# Fitting a nanobody to an acidic patch on a Panacea domain protein

An aspartate projects from a helix at the heart of this site, with more acidic side chains on one flank and a partly hydrophobic loop on the other. It belongs to the target, an antitoxin SocA-like Panacea domain-containing protein from Euryarchaeota.

Target sequence: MAQEFHDENDLKTIEYLILLILGKAGGEISVLHLQKIFFFLWKFHPEVRKLLEFVPHLKGPFSDDLDDSIKNPLYVVGCWKYLPPKNKSQAERAKGGYLVITDKGRETYKKLIEGLRKKALEDKDALALISAVELIVPLYSKLSWDELLFLLYTDETNKEYSIKSELSRDILKNAESIVNRLVRKGVITEDMKDALIQRAKNARWII

Starting nanobody: QVQLVESGGGLVQPGRSLRLSCAASGYTLSTYRVAWYRQAPGKQRELVASISSRSRGLYADSVKGRFTISRDNGKNTVYLQMNSLKPEDTAVYYCNVPVDGYWGQGTQVTVSS

Computed backbone of the complex, before any changes:
Amino acid sequence: MAQEFHDENDLKTIEYLILLILGKAGGEISVLHLQKIFFFLWKFHPEVRKLLEFVPHLKGPFSDDLDDSIKNPLYVVGCWKYLPPKNKSQAERAKGGYLVITDKGRETYKKLIEGLRKKALEDKDALALISAVELIVPLYSKLSWDELLFLLYTDETNKEYSIKSELSRDILKNAESIVNRLVRKGVITEDMKDALIQRAKNARWII
Amino acid sequence: QVQLVESGGGLVQPGRSLRLSCAASGYTLSTYRVAWYRQAPGKQRELVASISSRSRGLYADSVKGRFTISRDNGKNTVYLQMNSLKPEDTAVYYCNVPVDGYWGQGTQVTVSS
Repeated sequence: MAQEFHDENDLKTIEYLILLILGKAGGEISVLHLQKIFFFLWKFHPEVRKLLEFVPHLKGPFSDDLDDSIKNPLYVVGCWKYLPPKNKSQAERAKGGYLVITDKGRETYKKLIEGLRKKALEDKDALALISAVELIVPLYSKLSWDELLFLLYTDETNKEYSIKSELSRDILKNAESIVNRLVRKGVITEDMKDALIQRAKNARWII
Repeated sequence: QVQLVESGGGLVQPGRSLRLSCAASGYTLSTYRVAWYRQAPGKQRELVASISSRSRGLYADSVKGRFTISRDNGKNTVYLQMNSLKPEDTAVYYCNVPVDGYWGQGTQVTVSS
């Protein structure tokens, strides 16, 4: 059963969080990246956890309500466009399409971030949320689809979300190539490679 | 050409019911959120209810418990059932697809003794 929204404020908050993430990502983000960034915020922020449910899915953790808000905004209308996947390749299908910010969206984002920063001066939850967004969005948005899912699937706390994903087996089989790219991107250090490869082997056995 | 056509408005006494319909042509509603707005004379347009692509309803506080939004994708139509109508519900009611900016022409609802 999909989670129901019965509160205008909850739906409005989700739509503004989408814009916040999109703006922080530089104005373009894939649905995959947006879903996984939102999943991160959901795991660690009670105020986000109240808004959505995430379930296991073929592409890792997924929220149907978030997907609907991405494609069918009610309150933050005209601030982004949804574009479908560019082609049928595995990479494009995994991404699930893109959001691209509009001029109205850039203007709305500027007001949103300014207001949130002022609120953070007095509200610890707002401070924690904006700090997390400022840290995780740039990091995740620079990762390819398979690098992002690799980091997700090698985290033991996410085990239940990898069980239904056909992509998890392929990604974990390619662990050495992915880890080498993560080192070149400065996401991990050279001496972390063996530990991450071992975690991928352990995750693959459990799957 | 996309058209949204509202129907079912009229003059009714307080406490009675009306059912509004929004039928679409040239546009398939099934994967889109559809909203009802209303505008009373001299006032700004306000959200009344919306229904998600998964048939979940969202309602303004002023109409909760009295109004019900629903959809019939086979007829490409969204409905607003309005029960226990009050004079304050008097307005022109508009059907809208927010993401694409489509609006109907509106249907008048008047609640009066």

Numbering is sequential along each chain and follows no antibody scheme. The aspartate is target Asp68, initially met by binder Arg33 in CDR1 and Ser53 in CDR2, two of the three recognition loops. Each mutant is built on and compared with the reference, the best design so far. All structures and outcomes here are computed, and none is measured in an experiment.

## Y32R, S50Y and L58M

True or false: Y32R, S50Y and L58M weaken predicted binding.

Prediction: True, it becomes much weaker. Binder Leu58 originally rests against target His6, Asp7, Glu8 and Tyr75, while binder Tyr32 and Ser50 graze target Asn72 and Leu74, respectively. The mutant cannot be placed reliably. Tyrosine may crowd position 50, but its effect is not isolated.

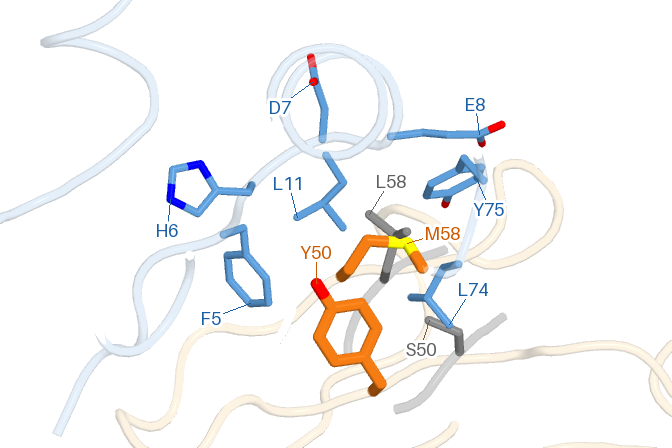
L58M and S50Y, with old side chains gray and new ones orange, near target His6, Glu8, Leu74 and Tyr75 in blue. Here and below, any dashes link polar atoms that lie close in one sampled model; the description keeps to bonds found in a majority of the models.

## S52M and P98S

How do S52M and P98S alter recognition of the target?

Prediction: Recognition worsens sharply. In the reference, binder Ser52 brushes target Asp68, and CDR3 Pro98 leans on target Leu74. No dependable complex emerges for the mutant. A long, nonpolar methionine may sit poorly beside the acid, though the proline replacement could also contribute.

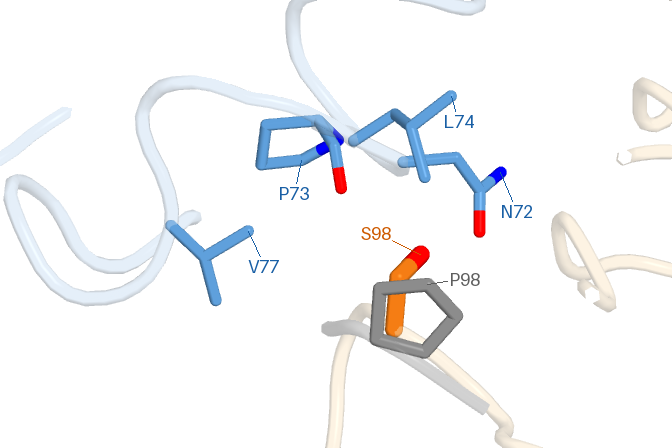
P98S laid onto the reference pose, near target Asn72, Pro73 and Leu74.

## R33K, R56Y and P98R

Is computed binding better after R33K, R56Y and P98R, or not?

Prediction: No, it is far worse. Binder Arg33 and Arg56 start with salt bridges to target Asp68 and Asp65, respectively, and binder Pro98 meets target Leu74. The mutant's placement is uncertain. Lysine lacks arginine's flat, hydrogen-bonding head and tyrosine lacks its charge, losses that a new arginine elsewhere may not offset.

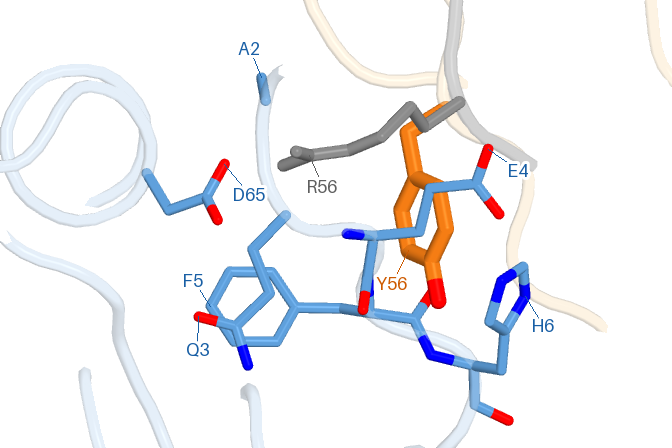
R56Y laid onto the reference pose, near target Glu4 and Asp65.

## Y32F, R33M and R56I

True or false: Y32F, R33M and R56I make a weaker predicted binder.

Prediction: True, by a wide margin. Y32F removes only a hydroxyl, but the other mutations strip the binder of charges paired with target Asp68 and Asp65. Leaving those acids without partners plausibly explains why no convincing complex forms.

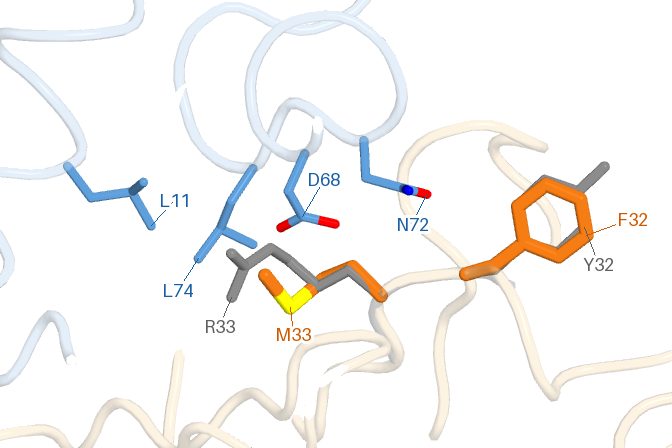
R33M and Y32F laid onto the reference pose, near target Asp68, Asn72 and Leu74.

## S30G and S55G

What do S30G and S55G do to recognition?

Prediction: Recognition worsens. Neither binder position holds a lasting target contact, before or after. Elsewhere, binder Leu47 and Leu58 lose their packing against target Tyr75, and Leu58 also leaves target His6. Glycine's flexibility may act indirectly, through loop shape.

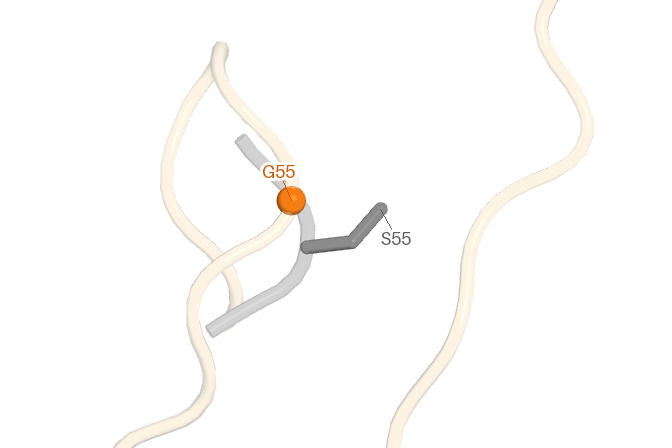
S55G, with no target residue close enough to draw.

## Y59N and D100N

Is modelled binding better after Y59N and D100N, or not?

Prediction: Better, yes, and both mutations enter the reference. Binder position 59 still only skims target Glu8, and position 100 makes no stable contact. Binder Ser53 gains a backbone hydrogen bond to target Asp68. Shedding a negative charge may suit this acidic surface, but contacts at the mutated positions do not explain the gain.

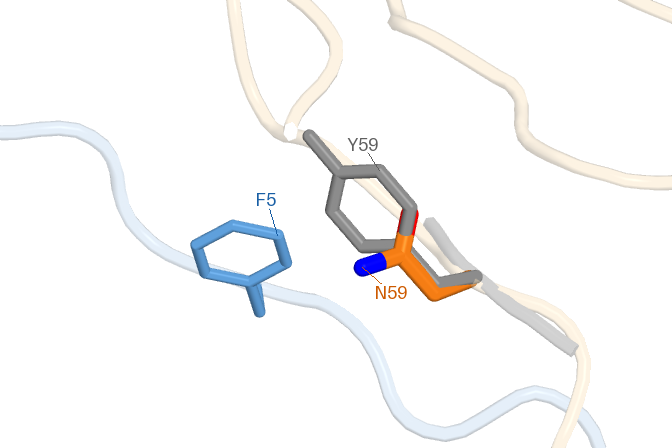
Y59N beside target Phe5.

## L58T and N59R

True or false: L58T and N59R lower the expected affinity.

Prediction: True, it falls steeply. In the reference, binder Leu58 lies against target Asp7 and Glu8, and binder Asn59 just reaches that glutamate. The mutant has no trustworthy bound arrangement, so contacts cannot show whether the shorter threonine or the longer, charged arginine is responsible.

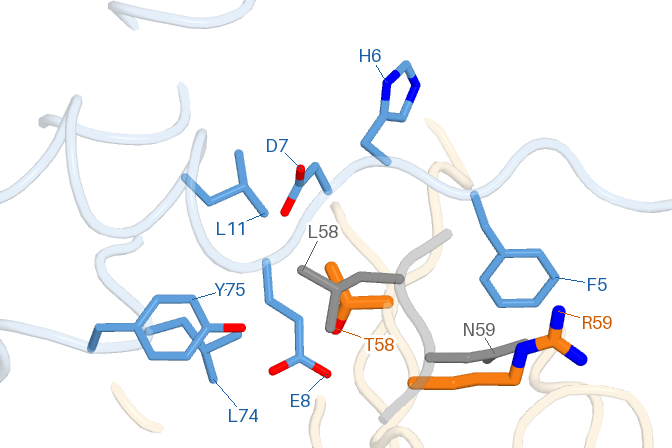
L58T and N59R near target His6, Asp7, Glu8 and Tyr75.

## S55G and V99I

How does recognition respond to S55G and V99I?

Prediction: It worsens greatly. Binder position 55 loses a glancing contact with target Gln3, while binder Ile99, one carbon larger than valine, keeps the packing against target Pro73. These small differences do not account for the drop.

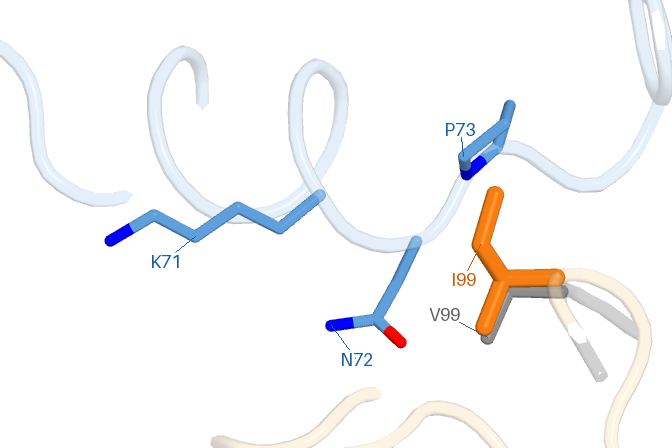
V99I beside target Lys71, Asn72 and Pro73.

## S53R, G57T and N59R

Is predicted binding better with S53R, G57T and N59R, or not?

Prediction: No, it is much worse. Binder position 53 trades hydrogen bonds to target Asp68 for salt bridges to Asp67 and Asp68. At previously marginal positions, binder Thr57 bonds backbone to backbone with target Gln3 and Phe5, and binder Arg59 pairs with target Glu4. However, binder Arg33 loses its bridge to target Asp68, suggesting that two arginines compete for one acid.

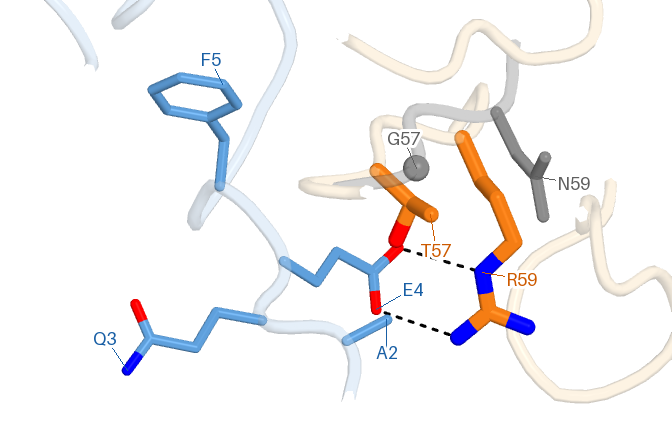
G57T and N59R near target Gln3, Glu4 and Phe5.

## Y32R, S50D and I51V

True or false: Y32R, S50D and I51V weaken computed binding.

Prediction: True, it becomes far weaker. These positions originally make little or no contact, and the mutant docks differently. Binder Arg32 pairs with target Asp68, binder Val51 brushes target Leu11, and binder Asp50 presses against target Leu11, Leu74 and Tyr75. Despite a hydrogen bond to that tyrosine, a charge is probably costly in such hydrophobic surroundings.

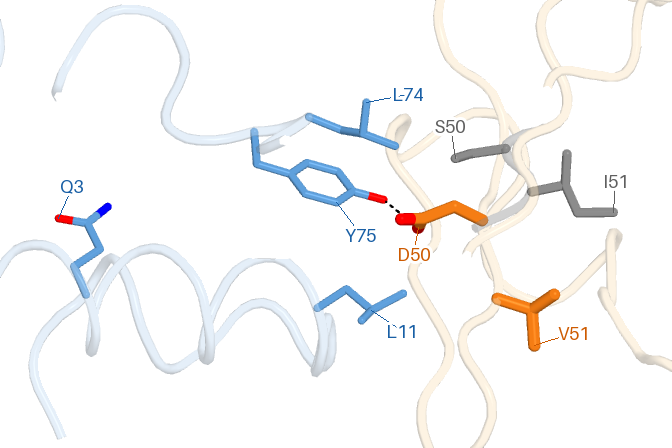
S50D and I51V near target Leu11, Leu74 and Tyr75.

## S50L and R54Y

How do S50L and R54Y change the way the nanobody recognises its target?

Prediction: Recognition declines. Binder Tyr54 contacts target Asp64 and Asp67, hydrogen-bonding to the latter, but cannot reproduce arginine's salt bridges to both. Binder Leu50 scarcely reaches target Leu11 and Leu74, while binder Leu47 loses target Leu74 and Tyr75. Lost charge pairing and packing may outweigh the contacts that binder Arg33 gains with target Glu15, Asp68 and Ser69.

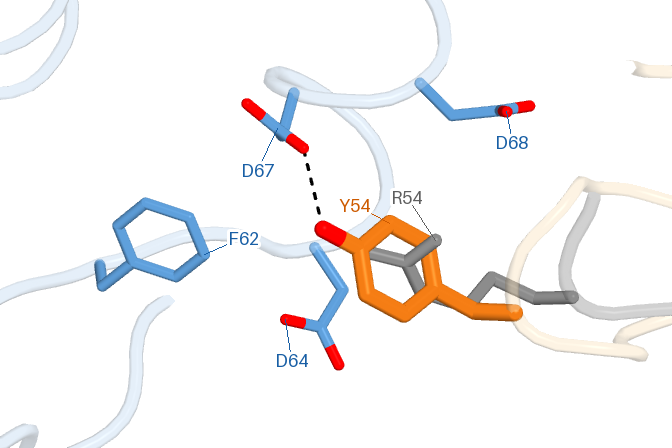
R54Y near target Phe62, Asp64, Asp67 and Asp68.

## R56L and N59Q

Is expected binding better after R56L and N59Q, or not?

Prediction: No, it is considerably worse. In the reference, binder Arg56 lies along target Glu4 and pairs with Asp65, whereas binder Asn59 hardly touches the target. The lost charge is the likelier cause, although the mutant yields no reliable structure to check.

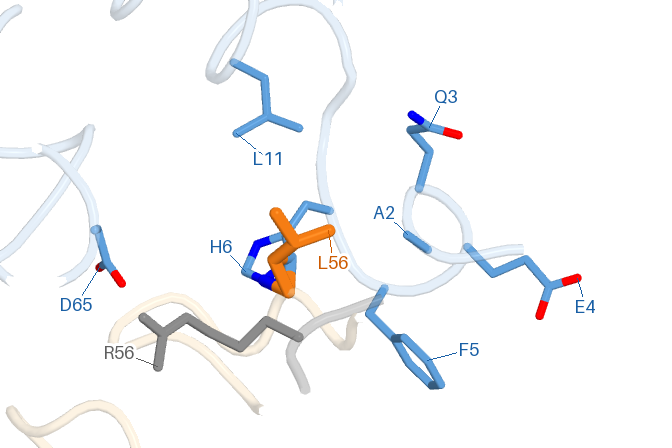
R56L near target Glu4, His6 and Asp65.

## S55G and P98G

True or false: S55G and P98G weaken modelled binding.

Prediction: False, it becomes stronger, and both mutations join the reference. Binder position 55 gives up its faint contact with target Gln3, and position 98 leaves target Leu74 to skim Lys71 and Asn72. The nanobody shifts, and its Thr31 loses a backbone hydrogen bond to target Asn72. Binder Arg33 moves its salt bridge to target Glu15, now holding Asp68 through packing and a backbone hydrogen bond. Replacing rigid proline may permit this resettling, though neither mutation is tested alone.

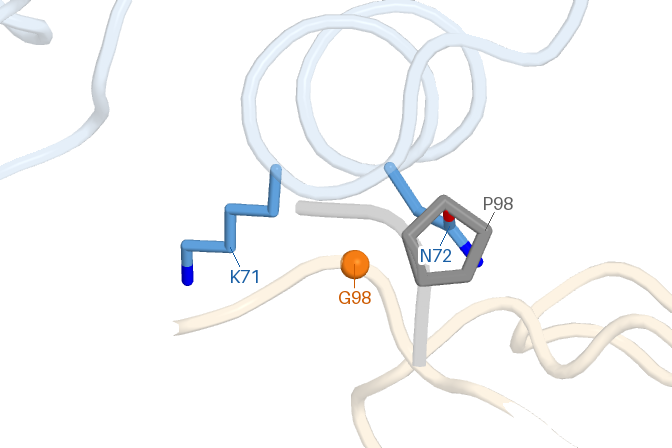
P98G, with the old binder laid onto the new pose, near target Lys71 and Asn72.

## R33H, S50I and V97Q

How do R33H, S50I and V97Q affect recognition?

Prediction: It deteriorates severely. In the reference, binder Arg33 engages target Glu15, Asp68, Asn72 and Leu74, while binder Ser50 and Val97 touch the target only lightly. The mutant finds no clear placement. Histidine, shorter and mostly neutral, probably cannot sustain the arginine's network.

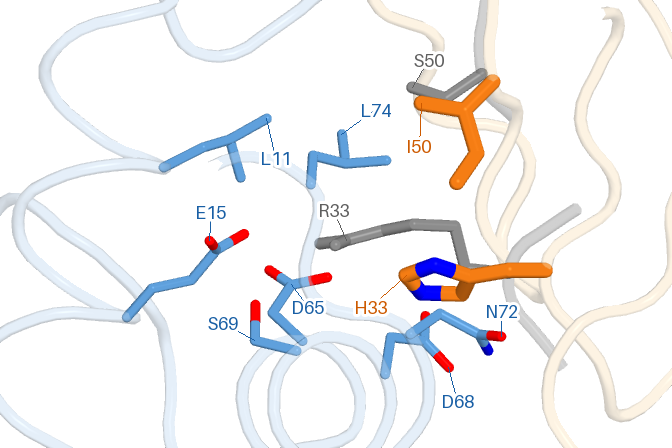
R33H and S50I near target Glu15, Asp68, Asn72 and Leu74.

## R33S, S53P and R56D

Is computed binding better with R33S, S53P and R56D, or not?

Prediction: No, it is far worse. In a shifted pose, binder Ser33 keeps only target Asn72 among the arginine's partners. Binder Pro53 loses serine's hydrogen bonds to target Asp68, and binder Asp56 lets go of target Glu4, Phe5 and Asp65. Exchanging two positive charges for a negative one likely undermines attraction to this acidic patch.

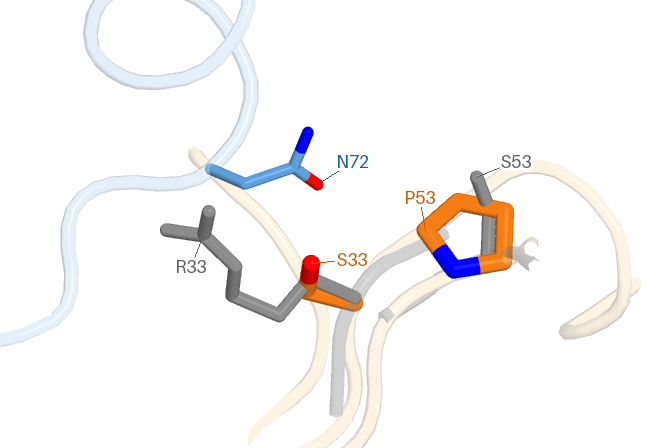
R33S and S53P, with the old binder laid onto the new pose, near target Asn72.

## S53R, G57A and L58T

True or false: S53R, G57A and L58T reduce predicted affinity.

Prediction: False, it rises, and all three are kept. Where serine only hydrogen-bonds to target Asp68, binder Arg53 forms salt bridges with target Asp67 and Asp68 and rests against Asp64. Binder position 57, previously unengaged, nestles against target Gln3 and Phe5 and bonds backbone to backbone with Glu4 and His6. Binder position 58 moves from target Asp7 and Leu11 to His6 and Glu8.

S53R and L58T both appear in earlier losing mutants, so context seems to matter. With binder Arg33 now paired to target Glu15, the new arginine may face less competition.

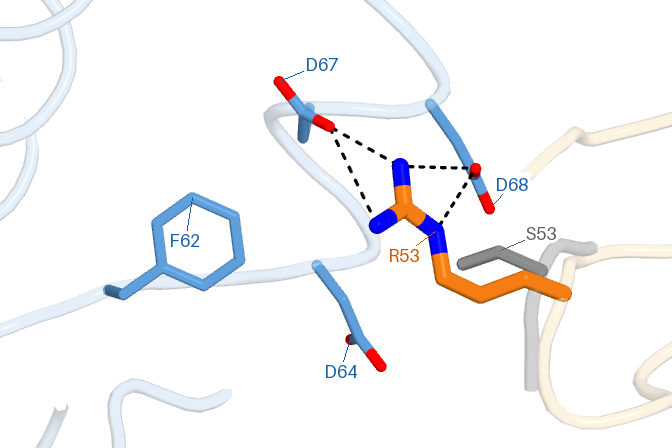
S53R near target Phe62, Asp64, Asp67 and Asp68.

## What the predictions favor

The best design carries S53R, S55G, G57A, L58T, Y59N, P98G and D100N. It is predicted to bind far better than the start, with a confidently modelled interface.

Final nanobody: QVQLVESGGGLVQPGRSLRLSCAASGYTLSTYRVAWYRQAPGKQRELVASISRRGRATNADSVKGRFTISRDNGKNTVYLQMNSLKPEDTAVYYCNVGVNGYWGQGTQVTVSS

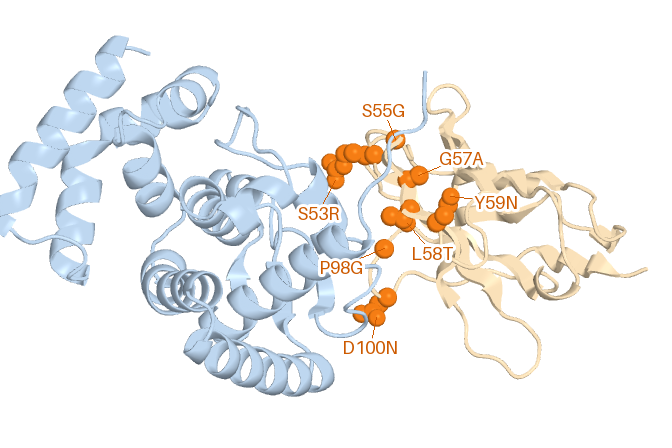
The final complex, with the target pale blue, the binder pale orange and side chains that differ from the start as orange spheres.

The predictions favor arginines facing the target's acids. Binder Arg33 pairs with target Glu15, binder Arg53 with target Asp67 and Asp68, binder Arg54 with target Glu53 and Asp64, and binder Arg56 with target Asp65.

Around them, modest side chains appear to fit. Binder Ala57 and Thr58 follow the target's N-terminal segment, glycines at 55 and 98 may help the loops settle, and binder Ser50 joins framework Leu47 against target Leu74.

Because mutations always come in groups, individual preferences remain inferences. Still, every mutant that replaces binder Arg33, Arg54 or Arg56, or puts a bulky or acidic residue at 50, fares worse. The predictions favor keeping those arginines, leaving position 50 small and neutral, and avoiding new negative charge at the interface.